Substitutions in a minibinder against a Hyphomicrobiales cold-shock protein

The starting design was a 93-residue helical minibinder that lay with its second and third helices against a loop-rich face of its target, a cold-shock protein from Hyphomicrobiales, or possibly one domain of it. All structures here were computer models, and every effect on binding was predicted from them rather than measured.

Target sequence: MQPYSARAPAAVTPHGIFIQPDDGGADVFVHISAVERAGLRGLNDGQKIKYEIVQDRRSGKSSADNLSVD

Starting binder sequence: SREIRAHLEELKRLLAEPGIGLSEENIRGLEFLIRQAERQATPKVMKGLKDMAKSLEELRKRVESPRGRRITRELIELIKRVIEVYNEEVAAQ

Modelled complex:
């Protein structure tokens, strides 16, 4: 399956950002650490991002990770 | 704007102070928001800064050192000033 794509940001918070999937699904959360792991300082308004959904087995919550920008 | 940039620079100076008493997570969060504001000041970024100020208000109550409490208050005031200047600039369009 190809990584999902989205536009950032839908919202900016002290803990990370919400991105809006291009397929119209619910906003997906990206932790600051995931942004940093991707080598990004931040995201521009309307920035297109490819990402994968990961689930934290301890919390059961899903978030975006493995971000890339073209 | 130059005025917002000046306030963001002062925020960065205060965050560089050792021994503030804020967690690394809160420091990283504010640094992240500063970087977003430096790239592009938008209503979404301002809301993030407002949320950070609210969190800092609560955290300041738990900061043990008087110096850390003072610096935290100064951070909160600067964040609010950035938002205020942004709103003034938007209103002047």
């Amino acid at each position: 399956m190809q990584p999902y794509s989205a536009r950032a940001p839908a919202a900016v918070t002290p803990h990370g950002i919400f991105i809006q999937p291009d397929d119209g699904g619910a906003d997906v959360f990206v932790h600051i650490s995931a942004v940093e792991r991707a080598g990004l300082r931040g995201l521009n308004d309307g920035q297109k991002i490819k990402y994968e959904i990961v689930q934290d087995r301890r919390s059961g919550k899903s978030s975006a990770d493995n971000l890339s920008v073209d | 704007s130059r005025e917002i940039r000046a306030h963001l620079e002062e925020l960065k100076r205060l965050l560089a102070e050792p021994g503030i008493g804020l967690s690394e997570e809160n420091i990283r969060g504010l640094e992240f928001l500063i970087r977003q504001a430096e790239r592009q000041a938008t209503p979404k970024v301002m809301k993030g800064l407002k949320d950070m100020a609210k969190s800092l208000e609560e955290l300041r109550k738990r900061v043990e050192s008087p110096r850390g409490r003072r610096i935290t208050r100064e951070l909160i005031e600067l964040i609010k000033r950035v938002i205020e200047v942004y709103n003034e600039e938007v209103a002047a369009q």

On the binder's helix 2, F32 rested against the target's G16, I17 and I32, while R28 and R35 formed salt bridges with the target's E36. Further along, binder residues Q36, R39 and Q40 made hydrogen bonds along the target loop from R41 to D45. Binder L33, together with D51 and M52 of helix 3, gathered around the target's P14, and binder K44 reached the target's P9, A10 and D45. Each round was built on, and compared with, the best design so far, called the parent.

1. L33→Q was predicted to weaken binding greatly, and the parent was kept. The leucine on helix 2 had lain against the target's P14, whereas the glutamine variant could not be placed reliably on the target. A proline ring offers a nonpolar surface and no hydrogen-bond donor, so a polar amide was probably a poor partner for it.

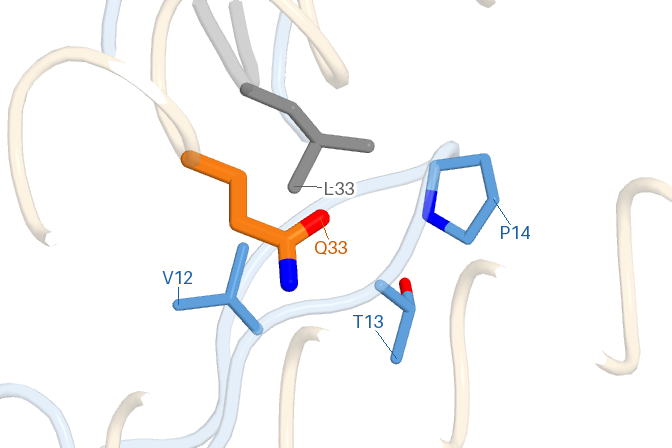
Binder L33→Q beside target V12, T13 and P14, with the old side chain in gray, the new one in orange and target residues in blue. In every panel, a dashed line is a polar contact in that particular model; the text goes by what most predictions agree on, which may be fewer bonds.

2. P43→A, at the start of helix 3, was predicted to strengthen binding and gave a new parent. Neither residue made a consistent contact with the target, so the contacts did not explain the gain. Alanine may have let the backbone settle differently next to binder K44.

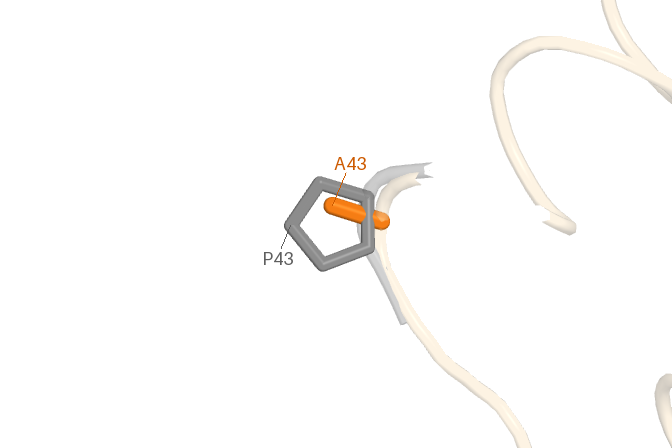
Binder P43→A, with no target residue near enough to be drawn.

3. With F32→V, predicted binding was much weaker, and the substitution was dropped. The phenyl ring had covered the target's G16, I17 and I32, and without it no dependable binding mode emerged. Valine is also hydrophobic, but it is short and branches close to the backbone, so it probably could not span that patch.

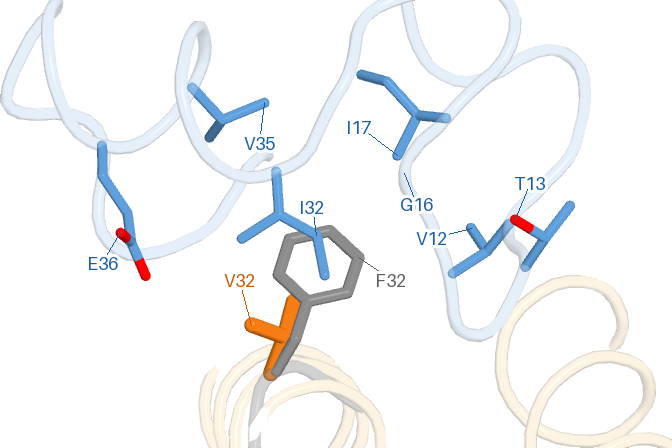
Binder F32→V, overlaid on the parent's pose, with target G16, I17, I32 and V35 among the residues drawn.

4. T42→K, in the loop between helices 2 and 3, was predicted to weaken binding and was not kept. The threonine had only grazed the target's D45. Lysine might have paired with that acid, but it found no steady partner, and binder K44 lost its packing against the target's A10. A second positive charge so close to K44 may have disturbed it.

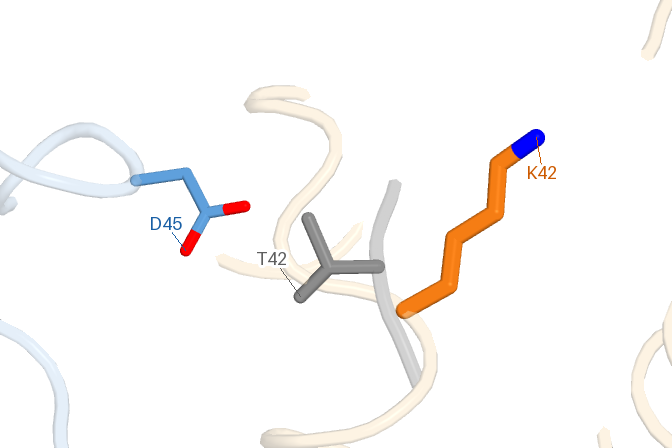
Binder T42→K near target D45.

5. R35→Y, R39→V and K44→L together were predicted to weaken binding severely, so the parent stayed. R35 had paired with the target's E36, though near the like charge of target R41, and R39 had lain on target G42 and hydrogen-bonded to N44. K44 had packed against the target's P9 and A10, with a hydrogen bond to the P9 backbone and a salt bridge to D45. The variant had no trustworthy placement. Removing both salt bridges was a plausible cause, but no single substitution could be blamed.

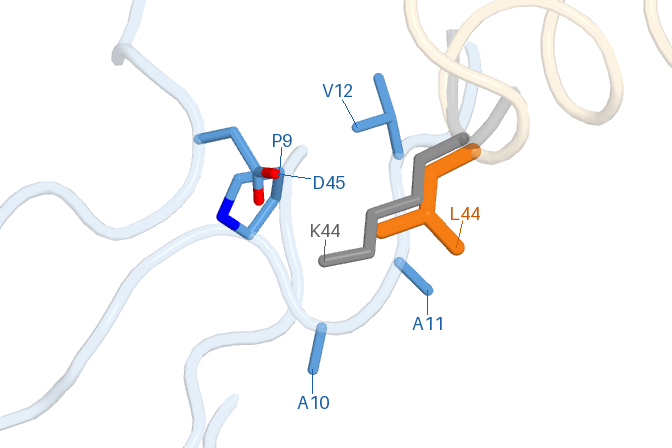
Binder K44→L with target P9, A10, A11, V12 and D45.

6. The combination of F32→E, R39→H and K44→P was also predicted to weaken binding greatly and was discarded. Its position on the target was uncertain. Glutamate put a charge where the ring had met the target's I17 and I32, histidine shortened the side chain that had reached target N44, and proline could supply neither of the lysine's polar bonds. Any of these could have contributed.

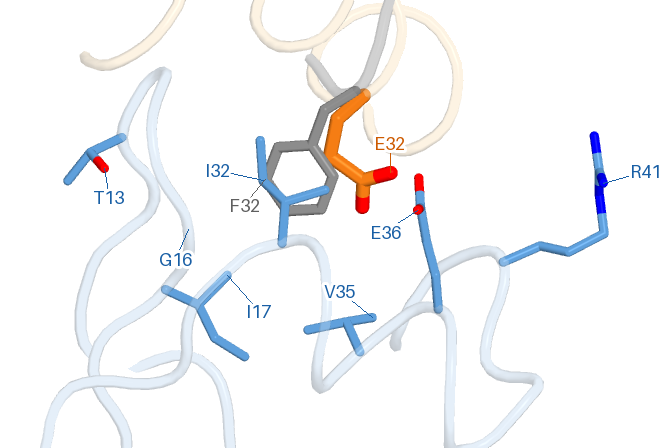
Binder F32→E, overlaid on the parent's pose, near target G16, I17, I32 and E36.

7. For F32→Y, the prediction was again much weaker binding, and phenylalanine stayed. Tyrosine kept the ring that had packed on the target's G16, I17 and I32 and added only a hydroxyl, yet no reliable complex was obtained. The site may have lacked room for the extra atom, or a hydrogen-bonding partner for it.

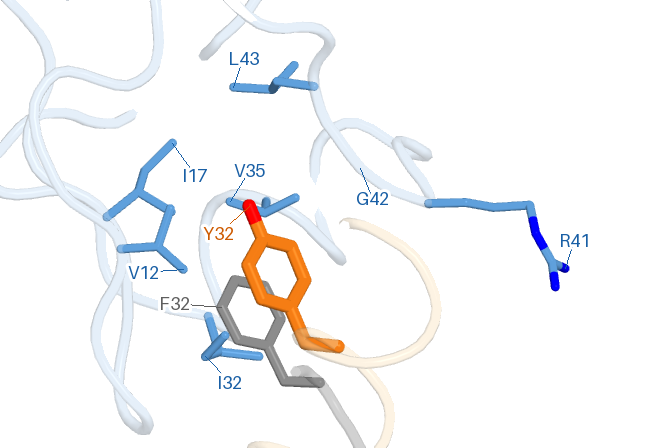
Binder F32→Y with target I17, I32, V35 and L43 among its surroundings.

8. F32→L was predicted to weaken binding sharply and was set aside. Leucine is nonpolar and longer than valine, but it too left the binding mode unresolved. Taken with valine and tyrosine, this suggested that the patch at target G16, I17 and I32 suited a flat, wholly nonpolar ring of a particular size.

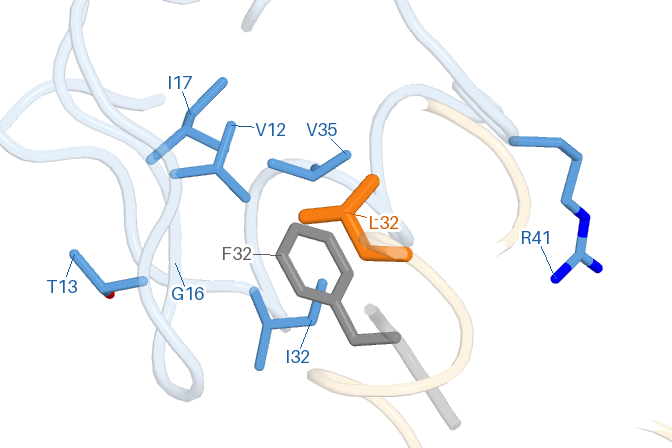
Binder F32→L near target G16, I17, I32 and V35.

9. G29→S, on helix 2, left predicted binding essentially unchanged, and glycine was retained. The glycine had only brushed the target's P14 and I32. Serine packed against P14 and hydrogen-bonded to its backbone, and binder E38 gained a salt bridge with target R41. These additions brought no net benefit, perhaps because polar groups must give up bonds to water to make new ones.

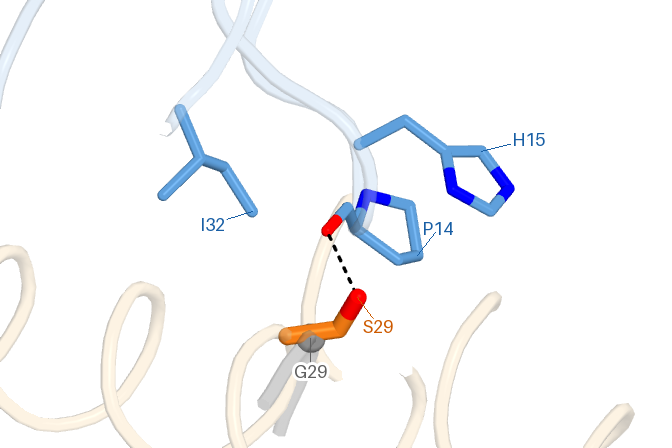
Binder G29→S with target P14, H15 and I32.

10. S55→L and L59→E on helix 3, with E74→R on helix 4, were predicted to strengthen binding, and all three passed into the new parent. Serine 55 had made no regular contact, whereas leucine packed against the target's P14. Positions 59 and 74 stayed clear of the target before and after. Elsewhere, binder E25 packed on target H15, binder N26 hydrogen-bonded to it, and binder R35 bonded to the backbone of target R41. Extra nonpolar cover for the proline was the most direct explanation, although the leucine was not tested alone.

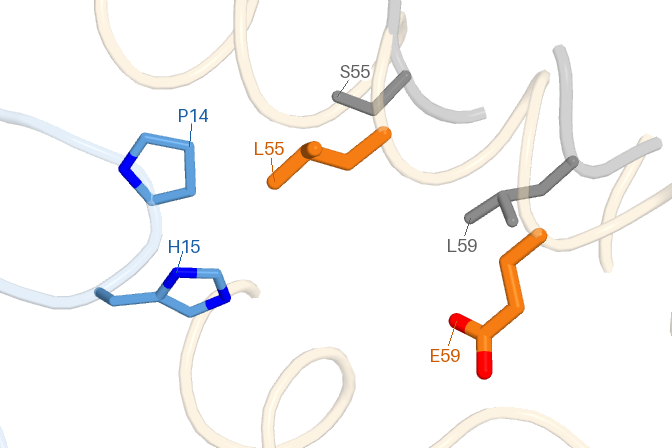
Binder S55→L and L59→E, shown with target P14 and H15.

11. Making N26→T, K44→Q and L55→Q together was predicted to weaken binding, and none was carried forward. On helix 2, threonine lost the asparagine's hydrogen bond to target H15, and the neighbouring E25 lost its packing there. Glutamine 44 lay against target V12, giving up the lysine's contacts with P9, A10 and D45. Glutamine 55 only skimmed target P14 and H15, where leucine had packed on the proline. With all three sites changed, the cost could not be apportioned.

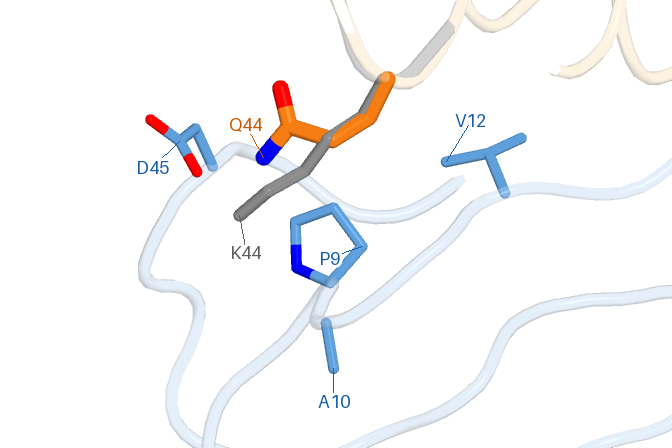
Binder K44→Q with target P9, A10, V12 and D45.

12. G48→R, on helix 3, was predicted to weaken binding greatly, and the parent stood. The glycine had lightly touched the target's V12, T13 and P14, and the arginine variant had no convincing docked position. Having no side chain probably let the helix approach this stretch closely, leaving little space for a long, charged residue.

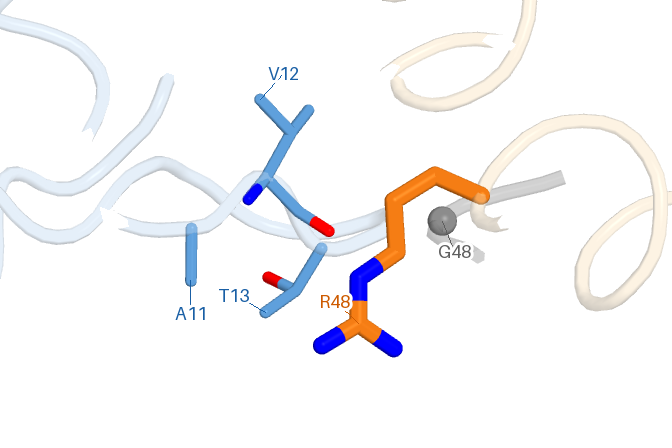
Binder G48→R beside target A11, V12 and T13.

13. Weaker binding was predicted for G29→P, R35→E and R39→L, which were not adopted. Proline packed on the target's P14 and I32, which glycine had hardly reached. Glutamate 35 formed a salt bridge with target R41, as did binder E38, but the arginine's bonds to target E36 and the R41 backbone were gone. Leucine 39 lay along target G42, L43 and N44 without the former hydrogen bond to N44. Binder E25 and N26 also let go of target H15. Proline may have strained helix 2, or the charge reversal may have been a poor trade, and this round could not distinguish the two.

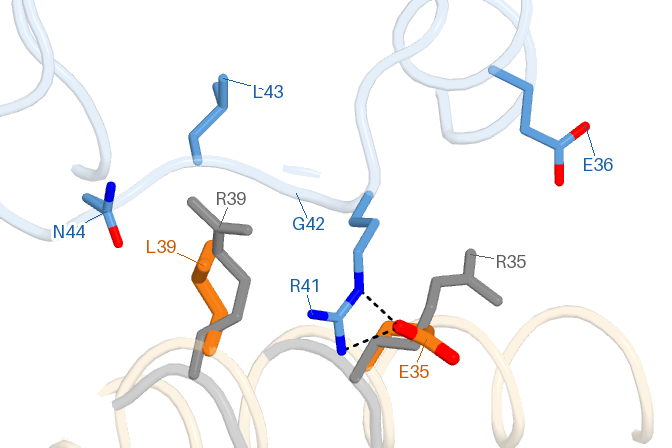
Binder R39→L and R35→E with target E36, R41, G42, L43 and N44.

14. F32→A was predicted to cause a large loss of binding and was rejected. In this parent the ring packed against the target's I17 and I32, and with only a methyl group left, the binder could not be docked with any certainty. Alanine suits a helix well, so lost packing was a likelier cause than a damaged fold.

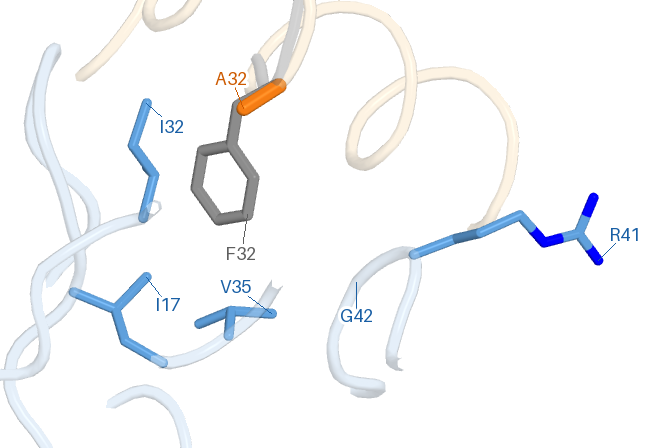
Binder F32→A, overlaid on the parent's pose, with target I17, I32, V35, R41 and G42.

15. F32→N, K44→I and G48→L were jointly predicted to weaken binding drastically, leaving the parent in place. No credible arrangement of the complex was found. Asparagine put a small polar group in place of the ring on target I17 and I32, isoleucine removed the charge paired with target D45, and leucine added bulk beside target V12 to P14. The result agreed with the single substitutions at 32 and 48 without isolating any of these three.

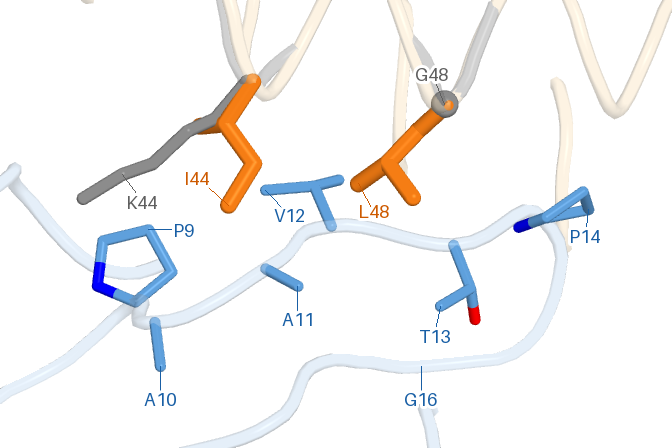
Binder K44→I and G48→L, overlaid on the parent's pose, along target P9 to P14 and G16.

16. With L33→Y, R35→L and R39→I, all on helix 2, binding was predicted to be far weaker, and the set was dropped. Here too the modelled placement was unreliable. L33 had been in light contact with the target's V12, T13 and P14, where tyrosine may have been too bulky. The two aliphatic replacements could not reproduce the arginines' polar bonds to target E36, R41 and N44. Their separate effects remained unknown.

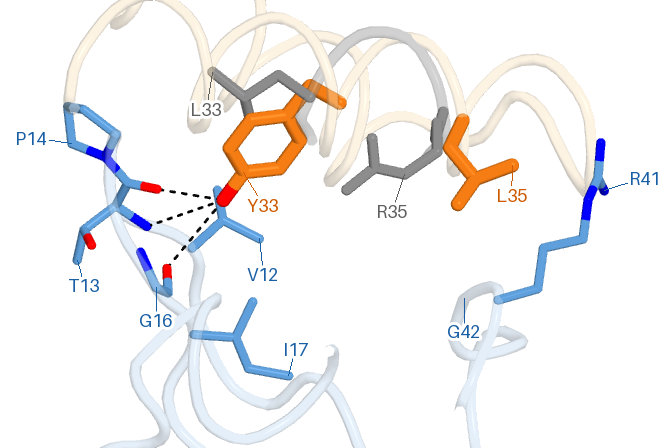
Binder L33→Y and R35→L near target V12, T13, P14, I17 and R41.

17. R39→V on its own was predicted to strengthen binding and became the new parent. Valine gave up the hydrogen bond to the target's N44, kept the packing on G42 and added packing on R41. Binder F32 now reached target V35, and binder E38 paired with target R41, although R35 lost its bond to the R41 backbone and both contacts with target H15 disappeared. A compact, uncharged residue may have sat more comfortably beside the positive R41. In hindsight, the loss in round 5 probably came from the accompanying substitutions.

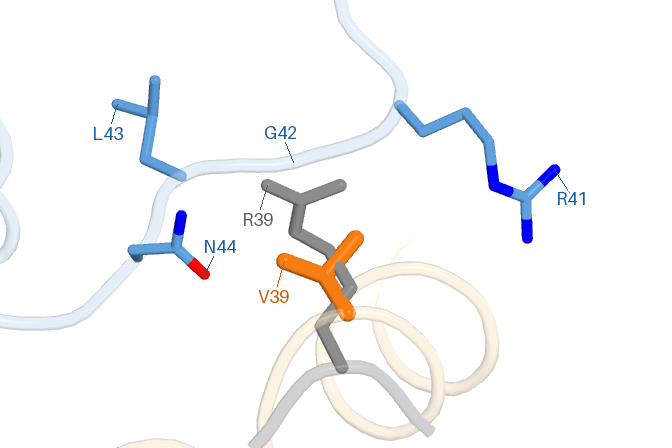
Binder R39→V with target R41, G42, L43 and N44.

The best design overall carried R39→V, P43→A, S55→L, L59→E and E74→R. It was predicted to bind much more strongly than the starting design, and its interface was modelled with confidence.

Final binder sequence: SREIRAHLEELKRLLAEPGIGLSEENIRGLEFLIRQAEVQATAKVMKGLKDMAKLLEEERKRVESPRGRRITRRLIELIKRVIEVYNEEVAAQ

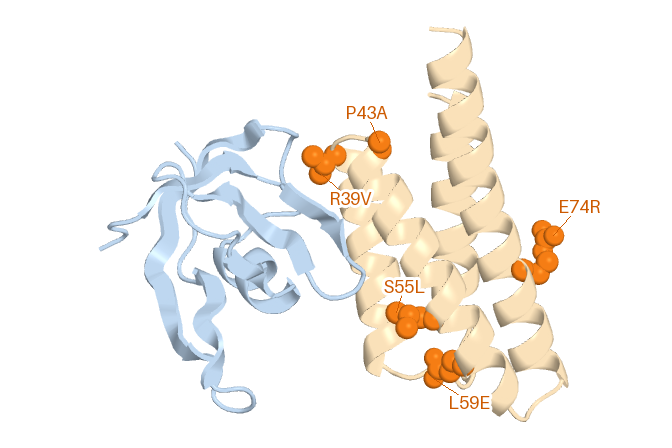
The final complex, with the target in pale blue, the binder in pale orange and side chains that differ from the start as orange spheres.

For this target, the predictions favor above all a phenylalanine at binder position 32, covering target G16, I17, I32 and V35. Smaller hydrophobic residues and even tyrosine were poor replacements. They also favor nonpolar cover for target P14, with leucine at binder position 33 and probably at 55, alongside D51 and M52. Glycine suited binder position 48, where bulk is best avoided, and valine was preferred to arginine at 39, against target R41 and G42.

Around that packing, the predictions favor complementary charges: binder R28 and R35 for target E36, binder E38 for target R41, and binder K44 for target D45. Every variant lacking R35 or K44 fared worse, though always with other substitutions present. Binder Q36 and Q40 held the backbone of target L43 and D45 but were never varied. The predictions argue against glutamine at binder position 33 and lysine at 42, and give little reason to chase hydrogen bonds for their own sake, since the one added at position 29 gained nothing and those to target H15 and N44 were dispensable.